# An antibody Fv against a bacterial cytoplasmic protein

The target is a cytoplasmic protein from Pseudomonadota, or possibly one domain of it.

Target sequence: MTSHHLAVEAQAFRTSKERQREDAMQRAALQILCGIDLESVLAARKDEKAAAIRRLERLIERERLKGTGGHWSYDLNRHIALKQAFDRIRATMSPA

The site spans a helical stretch around E18, E22 and M25, a loop from G70 to D75, and the helix that follows, bearing L76, I80 and K83.

Starting Fv: VH: EVQLVESGGGLVQPGGSLRLSCAASGFTSSSTITHWVRQAPGKGLEWVASISPILDATYYADSVKGRFTISADTSKNTAYLQMNSLRAEDTAVYYCARNSALIYLEYWGQGTLVTVSS VL: DIQMTQSPSSLSASVGDRVTITCRASQSINNKLAWYQQKPGKAPKLLIYSASTLQSGVPSRFSGSRSGTDFTLTISSLQPEDFATYYCQQYKLFPWTFGQGTKVEIK

Structure prediction before any mutation:
């Protein structure tokens, strides 16, 4: 086994951990701001997903305005996590 | 392995233009923001610009607004800094940097030198 | 804009000394502060993020702390390889800002 193989395996592990952290941040943002379990919404019916999307649009815009206004509660990581959750939900609503 | 490689630096006259590139490899997240940070010879670090593809947002330091444009080509995993109306005070080593999942400058390239001189 | 006031501008110390560098934010940034080390001719290297979390691969002699808007980087036992310039940086709000740097020289 070469050190190159160990380095490749180490990088793959770090990449997997990164994705897990992103997923956790997305779930936390949706739960804290909307009181909605992300897993439940991803498995929900289309009309429930549409309602979640509309709520997320308002929350994302509010966070954007906090950022431009320098609001003390603005958090760039949370802003990204909300957008990631929005994109994931919308992707499950693509026309079949 | 995560790598960032800057290119496009050089010598340019005041009022001229340059385009810097930051080629990235080993990144797996669309949430990654690419940043440009510069350092004038013998001076400290100065943030210049950032681009977030997922937020569809760009940010600029006041010193470069209207003269510099940050952009990205996600298909090439490359970010660009178009620098117009260059001034002597823009002379610096320009670093690109990227975050991973959390927003801080975890990964840095080697830097590319831009010299603006008559 | 958030100003980061870093002190001292430079210091000299002996191998084995405890070194403390401070950074003060002009307004609350919560824990959104990072510390970087830069050696001559090299890109900066992340040491600490979230004010006190040590980046992977960074020696345990480095630590960070926060008291309100005052942040401290400590090197518990200075080593010859710690000769470098250190920067704090806030990432709470754009524009992101750095302290002016602290040059650490080994006697």
């Amino acid at each position: 086994m070469t050190s190159h193989h160990l380095a490749v395996e180490a990088q793959a592990f770090r990449t997997s951990k990164e994705r897990q952290r992103e997923d956790a941040m997305q779930r936390a943002a949706l739960q804290i701001l909307c009181g909605i379990d992300l897993e439940s919404v991803l498995a929900a019916r289309k009309d429930e997903k549409a309602a979640a999307i509309r709520r997320l649009e308002r929350l994302i815009e509010r966070e954007r305005l906090k950022g431009t206004g320098g609001h003390w509660s603005y958090d760039l990581n949370r802003h990204i996590a909300l957008k990631q959750a929005f994109d994931r939900i919308r992707a499950t609503m693509s026309p079949a | 392995e995560v790598q960032l490689v800057e290119s496009g630096g050089g010598l340019v006259q005041p009022g001229g233009s340059l385009r810097l590139s930051c080629a990235a490899s080993g990144f797996t997240s669309s949430s990654t923001i690419t940043h440009w940070v510069r350092q004038a010879p013998g001076k400290g670090l100065e943030w210049v610009a950032s681009i977030s593809p997922i937020l569809d947002a760009t940010y600029y330091a006041d010193s470069v607004k209207g003269r510099f444009t940050i952009s990205a080509d996600t298909s090439k995993n490359t970010a660009y800094l178009q620098m117009n109306s260059l001034r002597a005070e823009d002379t610096a080593v320009y670093y690109c940097a990227r975050n991973s999942a959390l927003i801080y400058l975890e990964y840095w390239g080697q830097g590319t030198l831009v010299t603006v001189s008559s | 804009d958030i100003q980061m006031t870093q002190s001292p501008s430079s210091l000299s110390a002996s191998v084995g000394d405890r070194v403390t560098i401070t950074c003060r934010a002009s307004q609350s940034i919560n824990n959104k502060l990072a510390w970087y080390q830069q050696k001559p001719g090299k890109a900066p290297k992340l040491l600490i993020y979230s004010a006190s979390t040590l980046q992977s691969g960074v020696p345990s002699r480095f630590s960070g702390s926060r008291s309100g808007t005052d942040f401290t980087l400590t090197i518990s036992s200075l080593q010859p390889e710690d000769f470098a310039t250190y920067y704090c940086q806030q990432y709470k709000l754009f524009p992101w800002t750095f302290g002016q740097g602290t040059k650490v020289e080994i006697k």

The prefixes H: and L: mark the antibody's heavy and light chains, each numbered sequentially; unprefixed residues belong to the target. Every structure, gain and loss described here is a computational estimate rather than a measurement. Each mutant is built on, and compared with, the best design so far: the incumbent.

## 1. H:F27Y/H:I103T

H:F27, in CDR-H1, has no steady target contact. H:I103, in CDR-H3, lies against L76, N77 and I80, and its backbone hydrogen-bonds to N77. Under this variant, interaction with the target is predicted to be favoured, and it becomes the incumbent.

H:Y27 rests on E18. H:T103 gives up I80 but adds a side-chain hydrogen bond to N77. Either hydroxyl could help, since both sit beside polar residues.

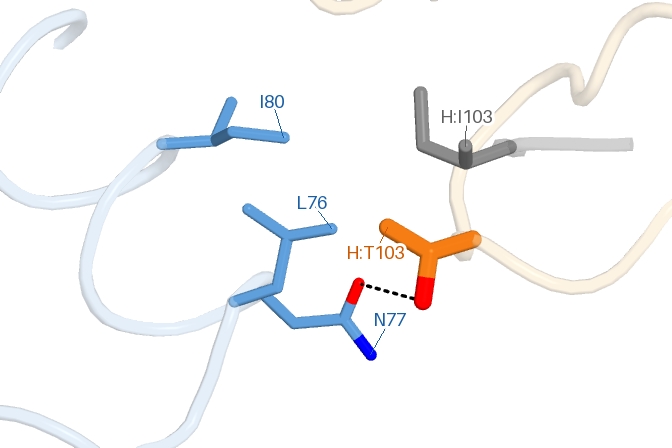
H:I103T beside L76, N77 and I80, with the old side chain gray, the new one orange and target residues blue. Here and below, any dashes link polar atoms that lie close in one sampled model; the text counts only contacts that most of the models share.

## 2. H:S31K/L:F94Y

H:S31 hydrogen-bonds to E22, and L:F94, in CDR-L3, covers L76. The likely effect of these swaps is that binding gets much weaker.

No reliable pose emerges, so contacts cannot explain the loss. Lysine may be too long, or the tyrosine hydroxyl unwelcome beside a leucine.

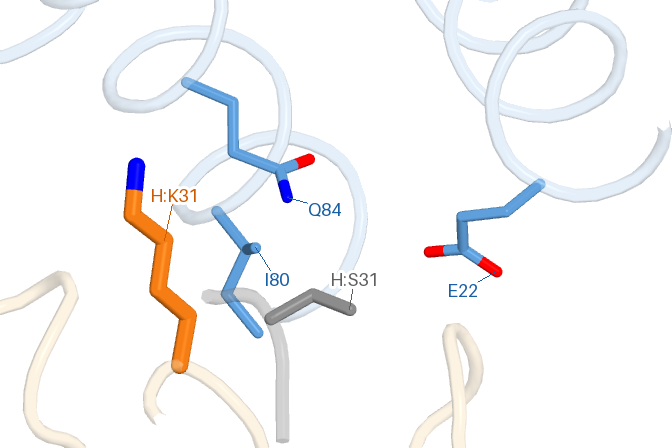
H:S31K, overlaid on the incumbent's pose, with E22, I80 and Q84.

## 3. H:S29G/H:L102R/L:K92R

H:S29 hydrogen-bonds to E22, H:L102 grazes N77, and L:K92 hydrogen-bonds to the backbone of W72 and Y74. In the model, this combination disfavours binding.

H:G29 only brushes E22, and H:R102 finds no new partner. L:R92 lies against W72 and bonds to the backbone of H71 and W72. Losing the serine's bond may outweigh this new grip on the loop.

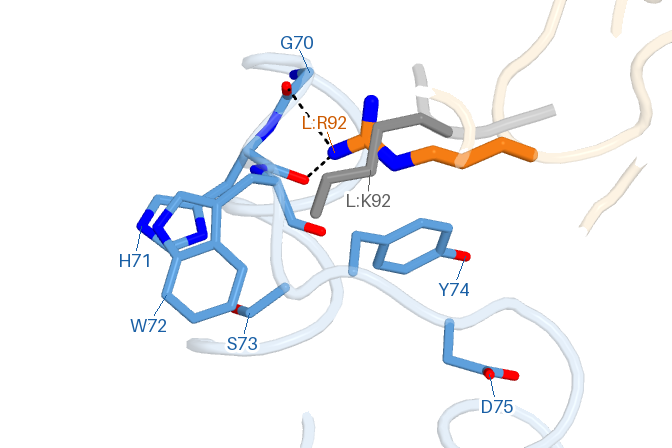
L:K92R beside the target loop from G70 to D75.

## 4. H:I54T/H:L102Y/L:K32R

H:I54, in CDR-H2, contacts I80, K83 and Q84. H:L102 skims N77, and L:K32, in CDR-L1, forms a salt bridge with D75. The prediction flags a possible affinity loss.

H:Y102 reaches R21 and M25, and L:R32 keeps the bridge. H:T54 retains only K83, while H:I33 leaves L76. Thinner coverage of this helix is a plausible cost.

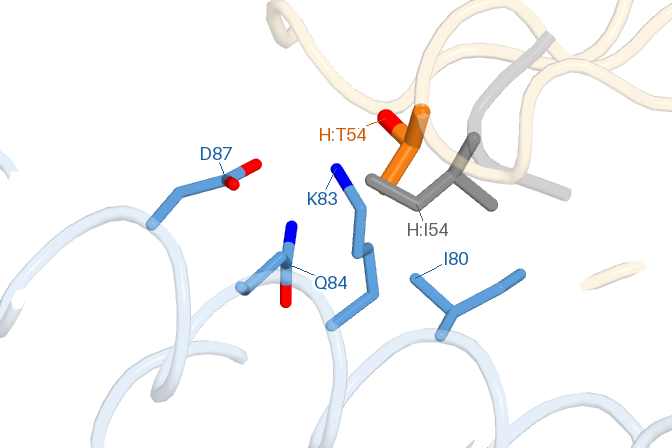
H:I54T with I80, K83, Q84 and D87.

## 5. H:S29Y/H:S31T/H:A101F

Both serines hydrogen-bond to E22, while H:A101 makes only glancing contact with E22, M25 and N77. Bearing these substitutions, the antibody is predicted to bind more strongly, and the mutant becomes the incumbent.

H:Y29 lies over E22 and M25 and hydrogen-bonds to E18. H:F101 covers M25, Q26 and A29, and H:T31 meets I80 and Q84. H:S30 takes over hydrogen bonding to E22. The rings probably help by burying surface around M25 that small side chains leave exposed.

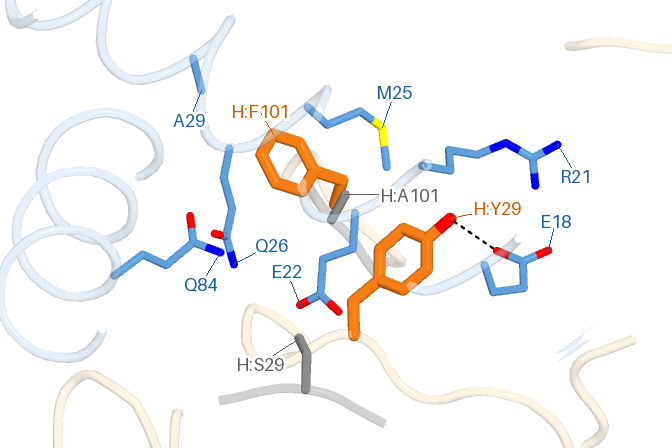
H:A101F and H:S29Y with E18, R21, E22, M25, Q26 and A29.

## 6. H:F101E/L:L93Y

H:F101 covers M25, Q26 and A29, and L:L93 rests on G70 and Y74. Under this variant, interaction is expected to be strongly disfavoured.

H:E101 forms a salt bridge with R21, and L:Y93 adds hydrogen bonds to the backbone of G70 and H71. However, the ring's packing disappears, as do the bonds from H:T103 to N77. The new polar contacts appear to be poor compensation.

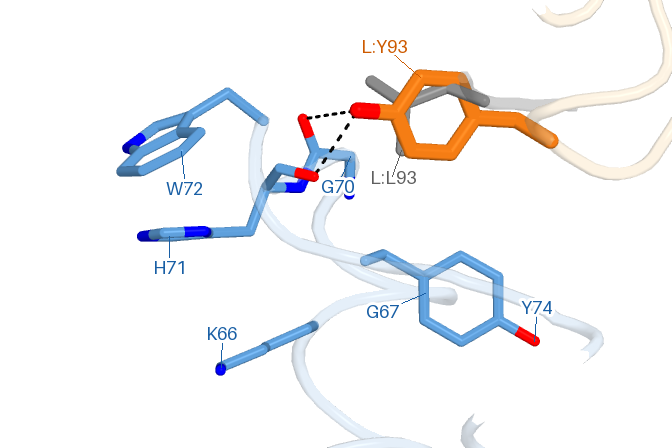
L:L93Y beside G70, H71, W72 and Y74.

## 7. H:I33D/L:F94G

H:I33 touches I80, and L:F94 touches L76. The likely effect is much weaker binding.

The model cannot place the antibody with confidence. Either swap could be responsible, as one puts a charge beside a hydrophobic patch and the other removes a ring from it.

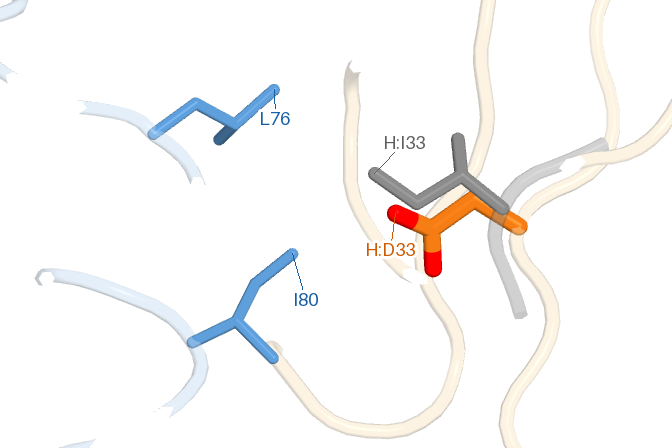
H:I33D, overlaid on the incumbent's pose, with L76 and I80.

## 8. H:Y27F/H:F101A

In the incumbent, H:Y27 lies along T15, E18 and R19 and hydrogen-bonds to E22, while H:F101 spans M25, Q26 and A29. Restoring both starting residues is computed to disfavour binding heavily.

H:F27 has no lasting contact, and H:A101 touches only E22. H:Y29 also loses M25, and H:E106 comes close to the like-charged E18. The aromatic contacts along this helix may support one another.

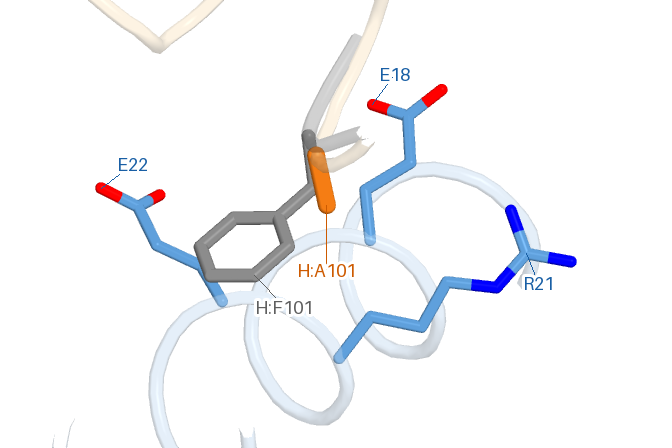
H:F101A with E18, R21 and E22, the incumbent overlaid on the mutant's pose.

## 9. H:Y27N/H:I54V/L:K92V

H:Y27 contacts T15, E18, R19 and E22; H:I54 contacts I80, K83 and Q84; and L:K92 bonds to the loop backbone. The prediction flags a large possible affinity loss.

The pose shifts. H:N27 hydrogen-bonds to T15 and E18, but H:V54 holds only K83, and L:V92, with no side-chain donor, scarcely meets the loop. Shortening side chains across the site probably loosens the whole fit.

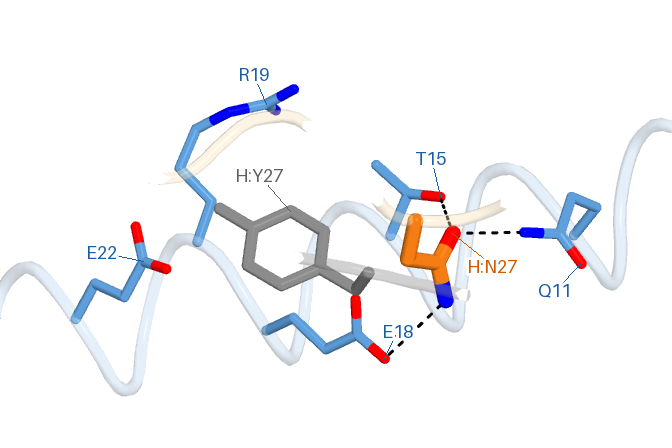
H:Y27N with Q11, T15, E18, R19 and E22.

## 10. H:Y27F/H:Y29S

H:Y27 hydrogen-bonds to E22, while H:Y29 bonds to E18 and covers E22 and M25. Bearing these reversions, the antibody is expected to bind less strongly.

H:F27 lies against E18, R19 and E22 but cannot hydrogen-bond. H:S29 bonds to E22 without reaching M25, and H:S30 loses its bonds to E22. Tyrosine's advantage seems to be offering packing and a donor together.

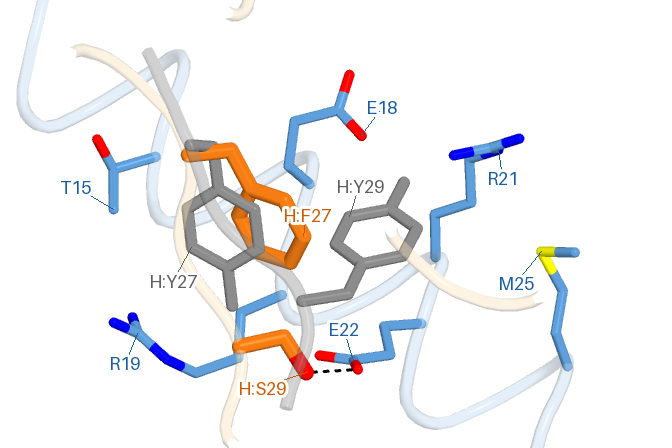
H:Y27F and H:Y29S with T15, E18, R19, R21, E22 and M25.

## 11. H:Y27H/H:Y29F/H:L102Q

The tyrosines lie along the helix, bonding to E22 and E18 respectively, and H:L102 grazes N77. Under this variant, interaction is predicted to be disfavoured.

H:H27 keeps the bond to E22 but not the packing. H:F29 keeps only its contact with E22, and H:Q102 remains peripheral. Each new ring appears to do just part of a tyrosine's job, and H:T103 also loses its side-chain bond to N77.

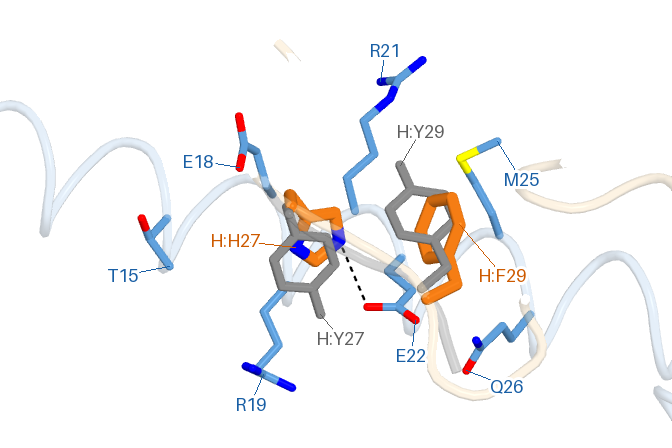
H:Y27H and H:Y29F with T15, E18, R19, E22, M25 and Q26.

## 12. H:Y29N/H:L55T

H:Y29 contacts E18, E22 and M25, and H:L55, in CDR-H2, nestles against H79, I80 and K83. The likely effect is that binding gets far weaker.

No dependable pose is found. Both swaps put smaller, polar side chains at packing positions, which may explain the loss.

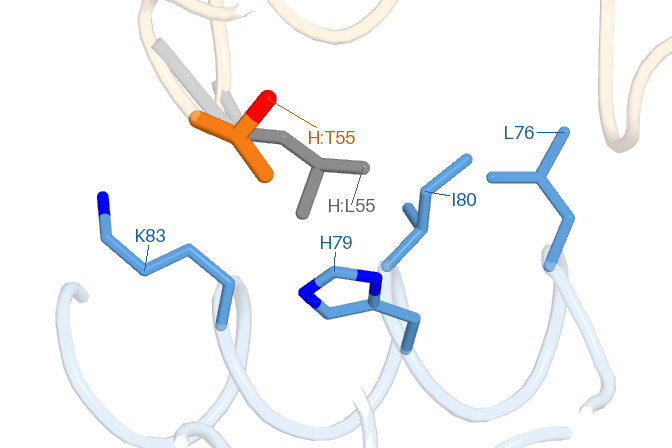
H:L55T, overlaid on the incumbent's pose, with L76, H79, I80 and K83.

## 13. H:T31S/H:I54R

H:T31 touches I80 and Q84. H:I54 touches both and also K83, to which its backbone hydrogen-bonds. In the model, this pair favours binding, and the mutant becomes the incumbent.

H:S31 hydrogen-bonds to Q84. H:R54 gives up I80 but keeps K83 and Q84, and forms a salt bridge with D87. Arginine's long stem can pack where threonine and valine fall short, while its tip reaches an acid. The serine may share the credit.

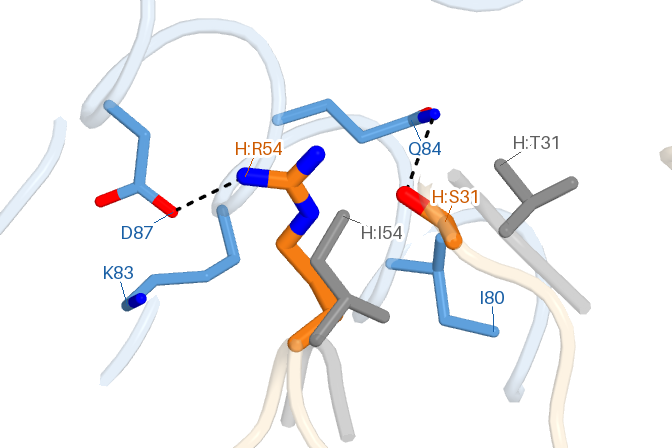
H:I54R and H:T31S with I80, K83, Q84 and D87.

## 14. H:Y27R/H:L102F

H:Y27 now rests on E18 and R19 and bonds to E22, while H:L102 brushes N77. The prediction flags a large possible affinity loss.

H:R27 forms a salt bridge with E18 but sits near the positive R21. H:F102 gains nothing, and H:T103 loses its side-chain bond to N77. This mixed-charge surface may suit a neutral ring better than a cation.

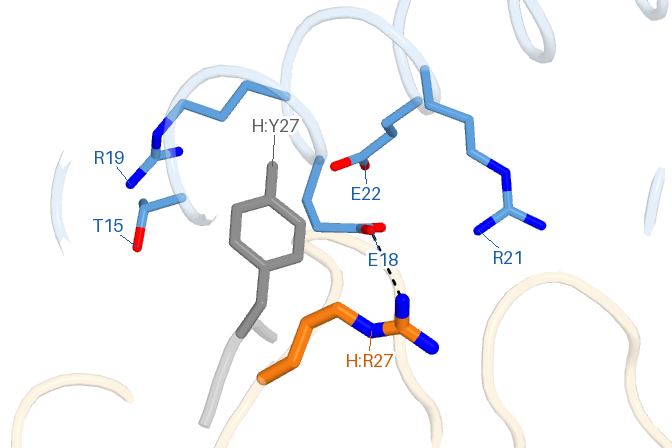
H:Y27R with T15, E18, R19, R21 and E22.

## 15. H:Y27K/L:K92Y

H:Y27 contacts E18, R19 and E22, and L:K92 bonds to the backbone of W72 and Y74. Bearing these substitutions, the antibody is predicted to bind much less strongly.

With no trustworthy pose, the cause is uncertain. Lysine may meet the same repulsion as arginine, and tyrosine may fail to replace the bonds to the loop.

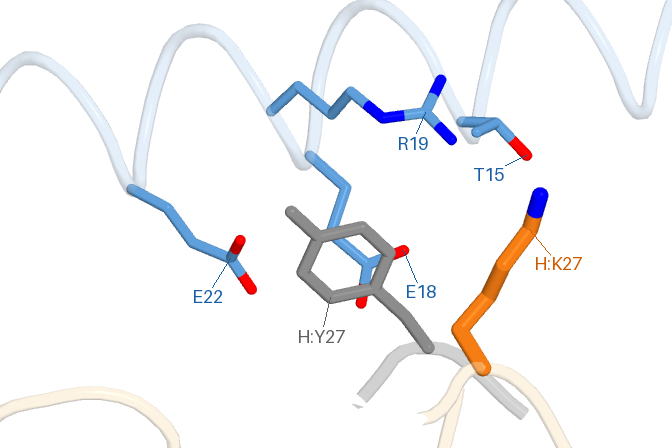
H:Y27K, overlaid on the incumbent's pose, with T15, E18, R19 and E22.

## What this target wants

The best design is mutant 13, carrying H:F27Y/H:S29Y/H:I54R/H:A101F/H:I103T. It has a confidently modelled interface and is predicted to bind far better than the start.

Final Fv: VH: EVQLVESGGGLVQPGGSLRLSCAASGYTYSSTITHWVRQAPGKGLEWVASISPRLDATYYADSVKGRFTISADTSKNTAYLQMNSLRAEDTAVYYCARNSFLTYLEYWGQGTLVTVSS VL: DIQMTQSPSSLSASVGDRVTITCRASQSINNKLAWYQQKPGKAPKLLIYSASTLQSGVPSRFSGSRSGTDFTLTISSLQPEDFATYYCQQYKLFPWTFGQGTKVEIK

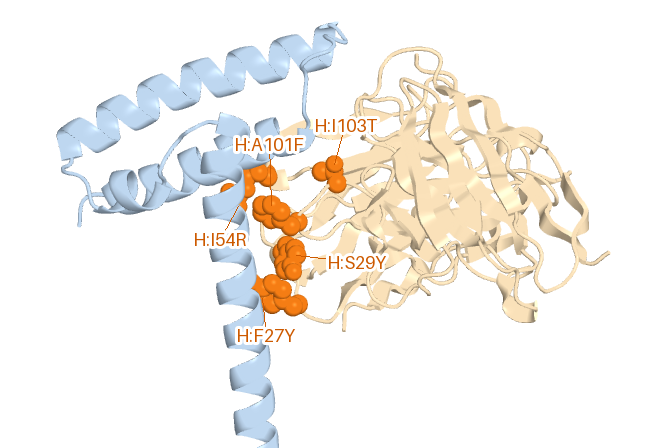
The final complex, with the target pale blue, the antibody pale orange and side chains that differ from the start as orange spheres.

Because swaps always come in groups, the preferences at individual positions are inferences. Along the helix from E18 to A29, the predictions favour aromatic coverage: H:Y27 and H:Y29, which both pack and hydrogen-bond, and H:F101 over M25.

On the other helix, they favour small hydroxyl side chains, H:T103 at N77 and H:S31 at Q84, and a long cation, H:R54, reaching D87. The best design also keeps the hydrophobic H:I33, H:L55 and L:F94 around L76 and I80. At the loop it keeps L:L93 for packing, L:K32 for D75 and L:K92 for the backbone. H:L102 is peripheral, and no mutant that changes it improves.

The predictions argue against charges at H:27, H:33 or H:101, against shortening H:54 or other packing side chains, and against trading a well-seated ring for a salt bridge.